The target is a secreted protein from Corynebacterium.

Target sequence: MKKTIALCTSALFASATLVGCGSSSEWDGAWSGDVTPTESGQPHGAATLTIDGGDCSWELTEPTGETNDARCEQDDEEFKLADPLSGRDLEYKGQINGDTLTMTPDNDRAEKIGVMVLTRTTDEEN

Starting nanobody, numbered sequentially rather than by an antibody scheme: EVQLVESGGGLVQAGGSLRLFCAASGFIYNNAESAWLRQAPGKRREWVATIAGDDSISYADSVKDRFTISRDNAKNTVSLQMNSLKPEDTAIYFCARRGVVLLNGAPVPTIYWGQGTQVTVSS

The two are predicted to dock like this:
């Protein structure tokens, strides 16, 4: 009956086929933007976040220009970004509005980094 | 002025051991948070181990129970003892230390990096 190319509906999996649509998730892609420290008056940093299916990585650019990268885990809107120096999780909750991904701190360690407002920097492939 | 220099890398057979050293100079604080990271060819830099200012220690799951990080404040060095080495531990190992710099007069955190030392584990 049907094989449908990763579209929203399949007769074989009526309930399960509502999970995914299209060839990529809305989280997939490259995101980059500003990191606003929680403490006012501090200089801003920058971050990039790259999500490719099951793979997640991120990069923090300090206000000094120093760039450090690490792994992350993404489960729907829940993100665990490894602190590049300590390996401890910076927990964030992501929310997409159009081409903007807002990453809000969800634990004390992420609070010290600040809010990330990221814009999709790579068009959807294909 | 500020400098981190790694040493102790080399070639070792699987199952062997190596001890890496990170010598620091030019830092104001001897107990700053310090870490080891590694980068295998063609891969992103991966966190390995950290010793915090309060001496609390954490490890990546891939090296837990095989690697031991330690600090000698008198010598201003951080070490990584690597036991039961595997071919997948082959990488350039970097030490890193948290510091603070002034940016337009404001203190901001930063991370200082060493230049790396090669560890090669042959099967």
């Amino acid at each position: 009956m049907k094989k449908t190319i990763a579209l929203c509906t399949s007769a074989l999996f009526a309930s399960a086929t509502l999970v995914g649509c299209g060839s990529s998730s809305e989280w997939d892609g490259a995101w980059s933007g500003d990191v606003t420290p929680t403490e006012s008056g501090q200089p801003h940093g920058a971050a990039t976040l790259t999500i490719d299916g099951g793979d997640c990585s991120w990069e923090l650019t300090e206000p000094t220009g120093e760039t450090n990268d690490a792994r992350c885990e993404q489960d729907d809107e829940e993100f665990k970004l490894a602190d590049p120096l300590s390996g401890r999780d910076l927990e964030y909750k992501g929310q997409i509005n159009g081409d903007t991904l807002t990453m809000t701190p969800d634990n004390d360690r992420a609070e010290k980094i600040g809010v990330m407002v990221l814009t999709r920097t790579t068009d959807e492939e294909n | 002025e500020v400098q981190l220099v790694e040493s102790g890398g080399g070639l070792v057979q699987a199952g062997g051991s190596l001890r890496l050293f990170c010598a620091a100079s030019g830092f104001i604080y001897n107990n700053a948070e310090s870490a080891w990271l590694r980068q295998a060819p063609g891969k992103r830099r991966e966190w390995v181990a950290t010793i915090a200012g309060d001496d609390s220690i954490s490890y990546a799951d891939s090296v837990k129970d095989r690697f031991t990080i330690s600090r000698d404040n008198a010598k201003n060095t951080v070490s990584l003892q690597m036991n039961s080495l595997k071919p997948e531990d082959t990488a350039i190992y970097f030490c890193a230390r948290r510091g603070v710099v002034l940016l337009n007069g404001a203190p901001v955190p930063t991370i200082y990096w060493g230049q790396g030392t090669q560890v090669t584990v042959s099967s």

Every structure and every effect on binding described here is a computed prediction, not a measurement.

## Variant 1

Q: The starting nanobody is the first template. Its Glu33 (CDR1) and Ile111 (CDR3) both rest against Leu85 in a target loop. Would it bind better or worse after E33F/I111L?

A: Worse, by prediction, so the template stays. No reliable pose emerges. Both swaps may disturb the fit around Leu85, but their effects cannot be separated.

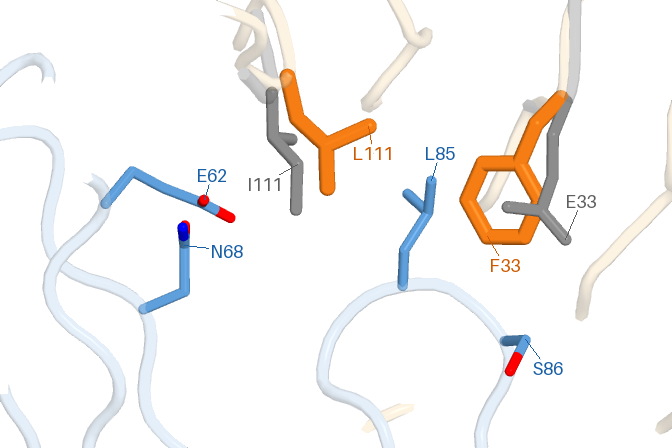
E33F/I111L laid onto the template's pose near target Glu62, Asn68, Leu85 and Ser86, with old side chains gray, new ones orange and target residues blue. Throughout, dashed lines are the polar contacts of just the one model drawn; the discussion ignores those that don't recur across predictions.

## Variant 2

Q: E33I replaces only the glutamate lying against target Leu85. After this swap, how well does the nanobody bind?

A: Less well than before, the prediction suggests, and its placement is uncertain. Isoleucine looks a natural partner for leucine, but its branched shape or lack of charge may not suit this spot.

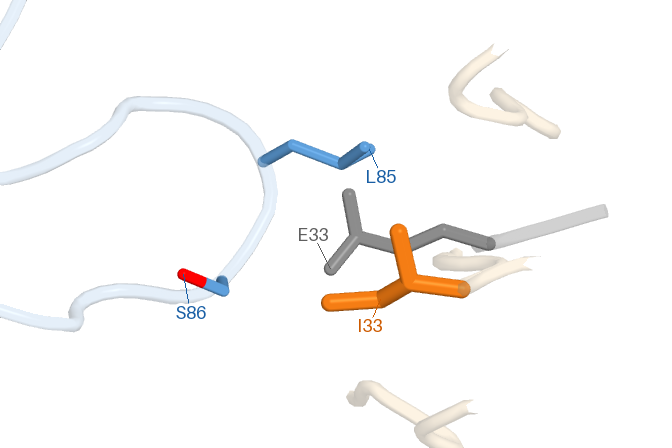
E33I beside target Leu85 and Ser86.

## Variant 3

Q: In CDR3, Pro109 grazes target Glu62 and Ile111 leans on target Leu85. How does P109L/I111V compare with the template?

A: It is predicted to underperform, with no dependable pose. Losing proline could loosen CDR3, and the shorter valine could fall short of Leu85, but neither swap is tested alone.

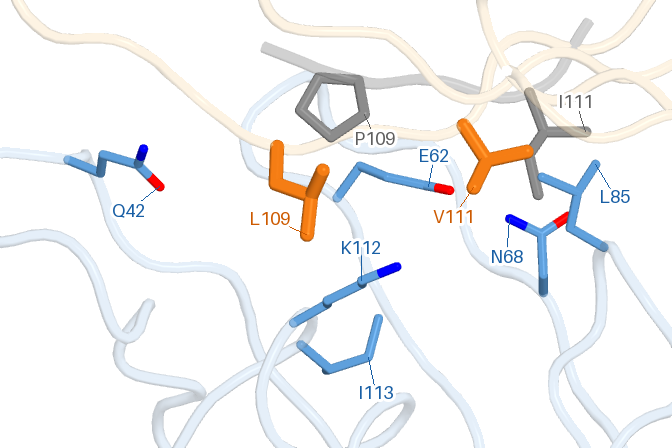
P109L/I111V with nearby target residues, including Glu62, Asn68 and Leu85.

## Variant 4

Q: Ser56 in CDR2 only brushes target Arg88. Might the S56Q variant be expected to bind more poorly?

A: No; predicted binding is similar, and the swap is not kept. Glutamine also just brushes Arg88, so its extra length seems to add nothing.

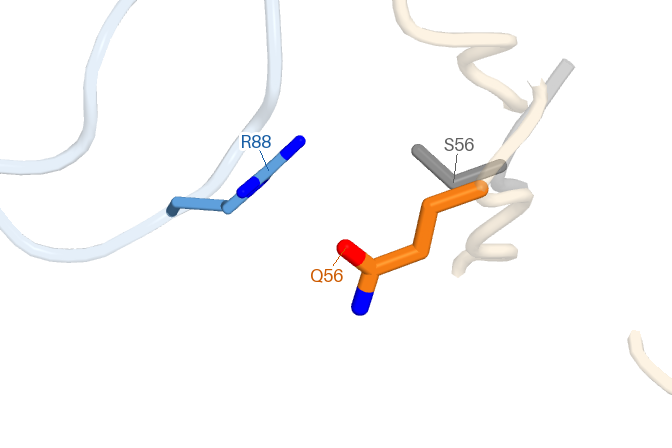
S56Q near target Arg88.

## Variant 5

Q: Ala52 and Ile57 in CDR2 make no consistent contact with the target. If the template acquired A52D/I57L, which direction would binding move?

A: Upward, according to the prediction, and this variant becomes the template. Asp52 forms a salt bridge with Arg88 on a target strand, while Leu57 still has no steady partner. Elsewhere, framework Arg45 gains a hydrogen bond to target Asn68. The new charge pair is the likeliest explanation, though a contribution from Leu57 cannot be excluded.

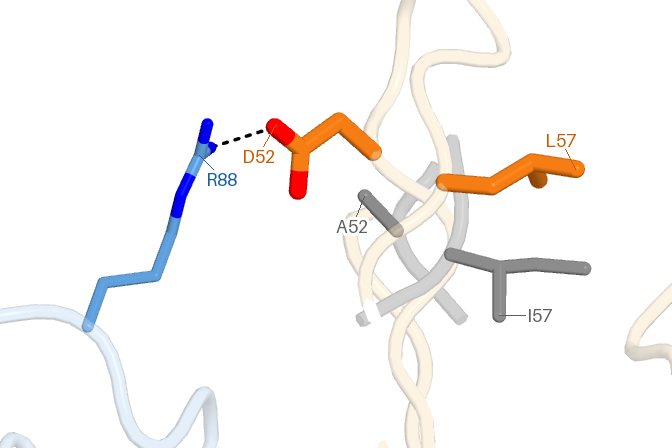
A52D/I57L near target Arg88.

## Variant 6

Q: Pro107 in CDR3 makes glancing contact with Gln42 in a target loop. Would the nanobody bind better or worse after P107S?

A: Neither; it is expected to be similar, and the template is unchanged. Serine meets Gln42 just as lightly, suggesting that the proline ring is dispensable here.

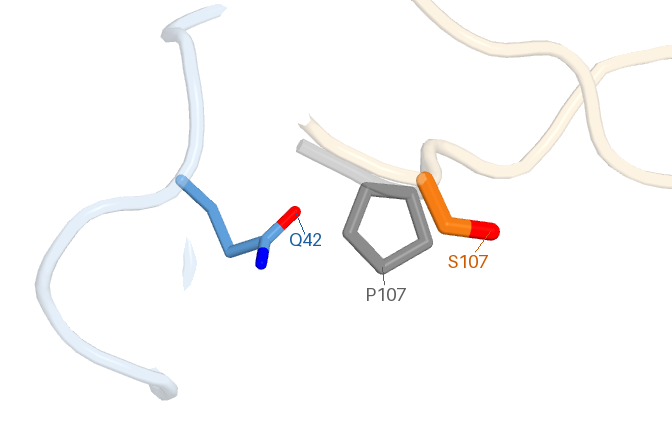
P107S beside target Gln42.

## Variant 7

Q: In CDR3, Val108 sits against target Pro43 and Pro63, while Pro107 skims target Gln42. After P107S/V108H, how well does the nanobody bind?

A: Less well than before, as modelled. Ser107 still skims Gln42, and His108 keeps Pro43 but loses Pro63. Hydrogen bonds also disappear from binder Arg45 to target Asn68 and from binder Trp47 to the backbone of target Ser86. Since P107S alone is neutral, histidine is the probable cause: its larger, polar ring may fit the two prolines less well than compact valine.

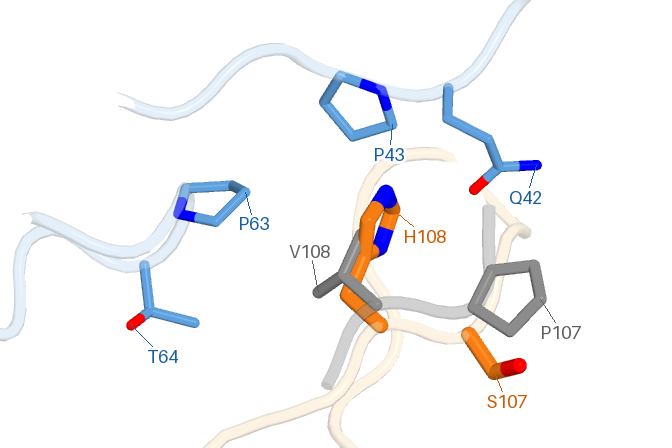
P107S/V108H with target Gln42, Pro43, Pro63 and Thr64.

## Variant 8

Q: Binder Glu33 contacts target Leu85, and Ser58 in CDR2 lightly touches target Arg88. How does E33P/S58G fare against the template?

A: It is expected to underperform, and no trustworthy pose is found. Proline might distort the backbone facing Leu85, although this pair alone cannot show which swap is responsible.

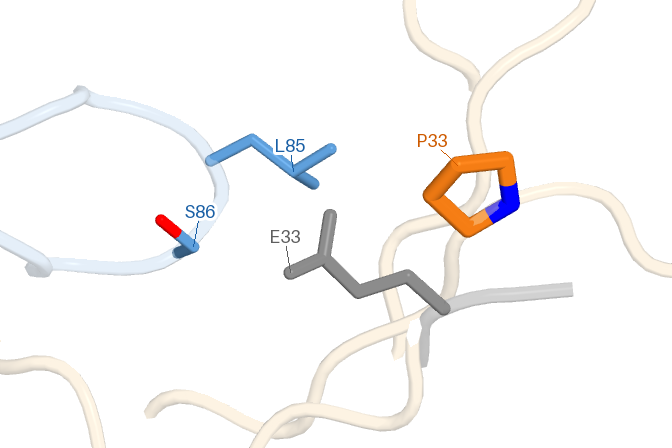
E33P near target Leu85 and Ser86.

## Variant 9

Q: Binder Asp52 forms a salt bridge with target Arg88. Might the D52N variant be expected to bind more poorly?

A: Yes, poorer binding is expected, and the pose becomes uncertain. Asparagine is nearly the same size as aspartate but neutral, so the negative charge is probably what matters opposite Arg88.

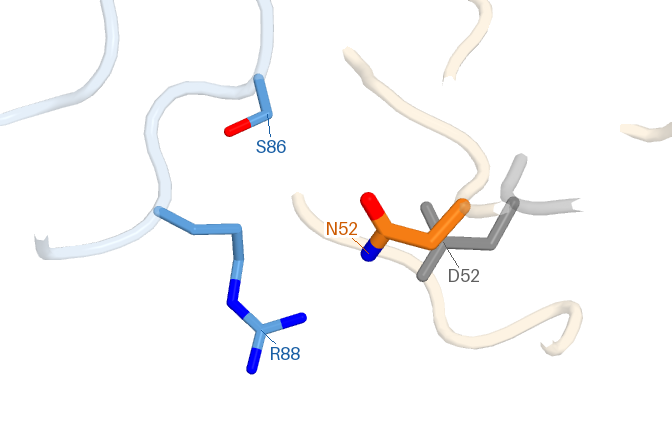
D52N near target Ser86 and Arg88.

## Variant 10

Q: Binder Ser58 and Pro107 only graze target Arg88 and Gln42, respectively. If the template acquired S58Y/P107L, which direction would binding move?

A: Probably nowhere; the prediction stays flat and neither swap is kept. Tyr58 lies against Arg88 and hydrogen bonds to it, while Leu107 still grazes Gln42. However, binder Glu33 now sits near the like-charged target Asp83, and binder Arg45 loses its hydrogen bond to target Asn68. The gains and losses may cancel.

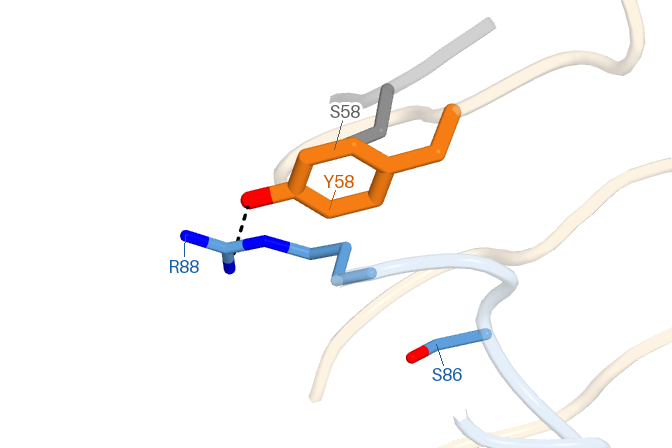
S58Y near target Ser86 and Arg88.

## Variant 11

Q: Arg98 in CDR3 makes a salt bridge with target Asp83 and joins binder Ile111 against target Leu85. Would the nanobody bind better or worse after R98H/I111N?

A: Worse, the prediction indicates, with no settled pose. Shorter, mostly neutral histidine is unlikely to preserve the salt bridge, and asparagine offers Leu85 little hydrophobic surface. Either swap or both could account for the drop.

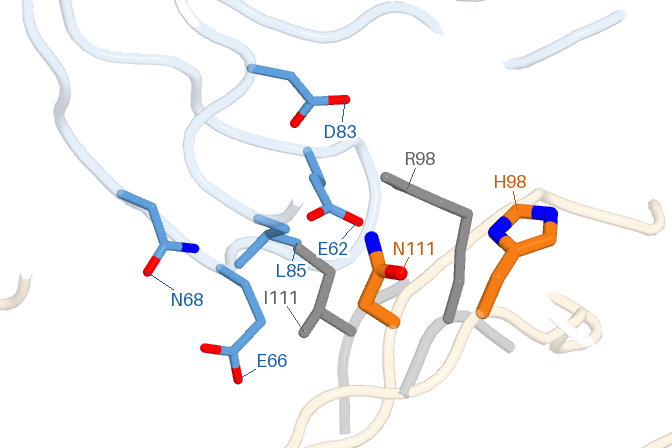
R98H/I111N among target residues including Glu66, Asp83 and Leu85.

## Variant 12

Q: Ala106 in CDR3 scarcely reaches Pro43 in a target loop. After A106Y, how well does the nanobody bind?

A: Far better than before, by prediction, and this becomes the template. Tyr106 settles against Pro43, and the favorable pairing of aromatic and proline rings plausibly anchors CDR3. Binder Pro109 now presses on target Glu62, and binder Ile111 gains a backbone hydrogen bond to target Glu66. The gain comes despite lost hydrogen bonds from framework Arg45 and Trp113 to target Asn68 and Glu66, respectively.

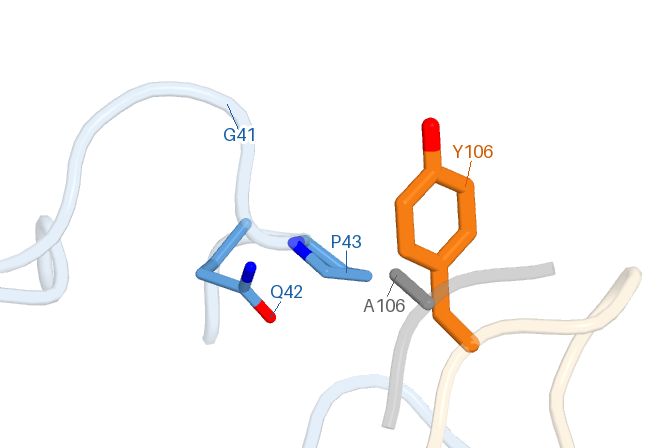
A106Y beside target Gly41, Gln42 and Pro43.

## Variant 13

Q: Binder Pro109 now rests on Glu62 in a target strand. How does P109K compare with the template?

A: It is predicted to underperform. Despite their opposite charges, Lys109 hardly touches Glu62 and forms no salt bridge. Proline's close fit and rigid backbone seem more useful than a positive charge.

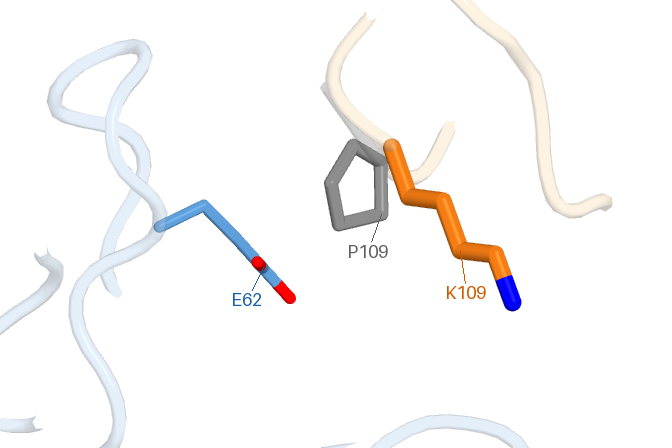
P109K beside target Glu62.

## Variant 14

Q: P109T puts a small polar residue in place of the same proline against target Glu62. Might this variant be expected to bind more poorly?

A: Yes, poorer binding is expected. Thr109 makes only faint contact with Glu62, and binder Val108 loses its packing against target Pro63. With lysine and threonine both unfavorable, proline probably helps hold this stretch of CDR3 in shape.

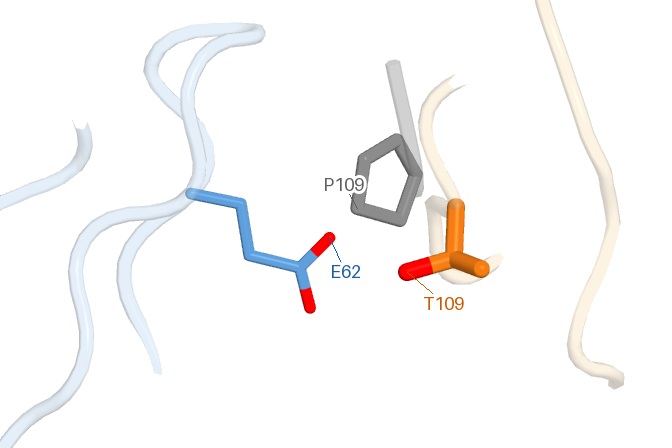
P109T beside target Glu62.

## Variant 15

Q: Binder Val108 nestles against target Pro43 and Pro63. If the template acquired V108L, which direction would binding move?

A: Sharply downward in the prediction, leaving no reliable pose. Leucine is hydrophobic too, but it is longer and branches farther from the backbone. Together with the histidine result, this suggests a site with little room for anything larger than valine.

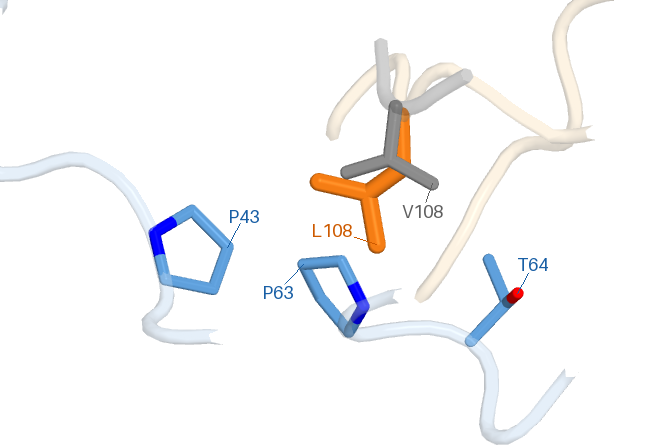
V108L near target Pro43, Pro63 and Thr64.

## Variant 16

Q: Binder Glu33 lies against target Leu85, and binder Asp52 pairs with target Arg88. Would the nanobody bind better or worse after E33N/D52W?

A: Much worse, as computed, and it cannot be placed with confidence. Tryptophan removes the charge facing Arg88 and adds bulk, while asparagine shortens the side chain beside Leu85. Earlier single swaps show both positions are sensitive, so both may contribute.

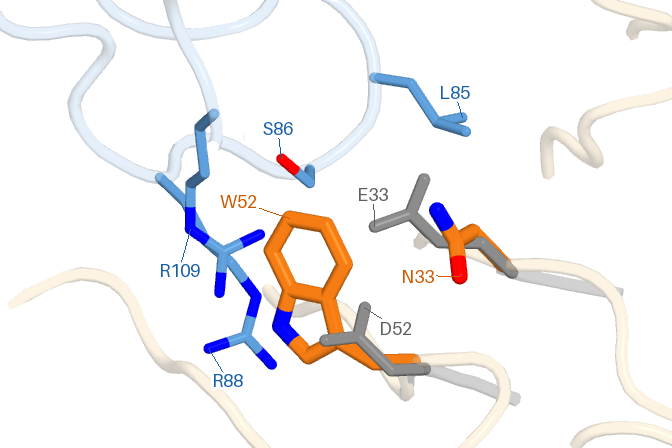
E33N/D52W laid onto the template's pose near target Leu85, Ser86, Arg88 and Arg109.

## Variant 17

Q: In the current template, Ser58 hydrogen bonds to target Arg88. After S58G, how well does the nanobody bind?

A: It is predicted to bind better than before, and the swap is kept. Gly58 only brushes Arg88, while binder Ile111 gains contact with target Pro84. The local contacts do not explain the gain, though glycine may let the nanobody settle differently. This also points to proline as the problem in E33P/S58G, albeit on a different template.

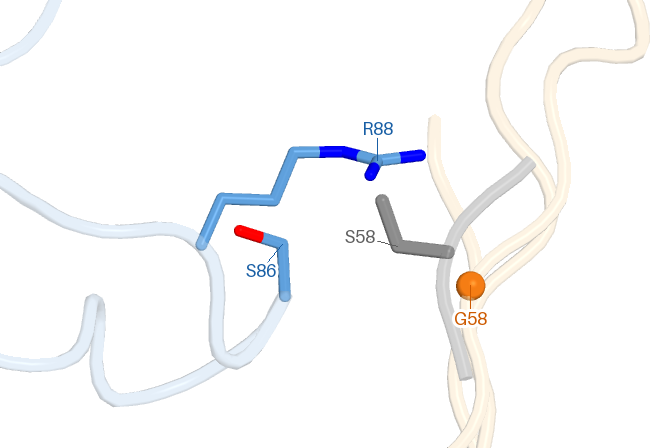
S58G near target Ser86 and Arg88.

## What the predictions favor

The best design carries A52D/I57L/S58G/A106Y. Its interface is confidently modelled, and it is predicted to bind far better than the start.

Final sequence: EVQLVESGGGLVQAGGSLRLFCAASGFIYNNAESAWLRQAPGKRREWVATIDGDDSLGYADSVKDRFTISRDNAKNTVSLQMNSLKPEDTAIYFCARRGVVLLNGYPVPTIYWGQGTQVTVSS

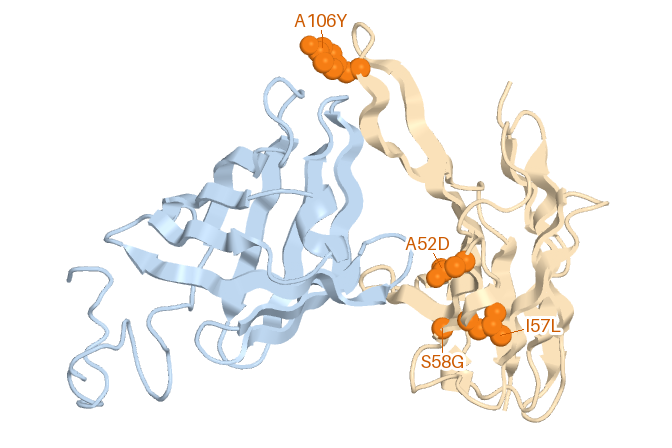
The final complex, with the target pale blue, the binder pale orange and side chains that differ from the start as orange spheres.

Around target Leu85, the predictions favor keeping binder Glu33, Ala35, Arg98 and Ile111 as packing partners. On either side they favor complementary charges: binder Arg98 for target Asp83, and binder Asp52 for target Arg88. Nearby, glycine is preferred to serine at binder position 58.

Along CDR3, they favor an aromatic tyrosine at 106 against target Pro43, a compact valine at 108 against target Pro43 and Pro63, and proline at 109 against target Glu62.

Other contacts go untested. Binder Trp47 and Thr50 hydrogen bond to the backbone of target Ser86, binder Thr110 to target Glu66, and binder Trp113 to target Asn68, while binder Leu103 rests on target Pro63.

The swaps tried at binder positions 56 and 107 make little predicted difference. The predictions argue against neutralizing Asp52, enlarging Val108, replacing Pro109 or disturbing the binder residues around target Leu85, even with swaps that look conservative.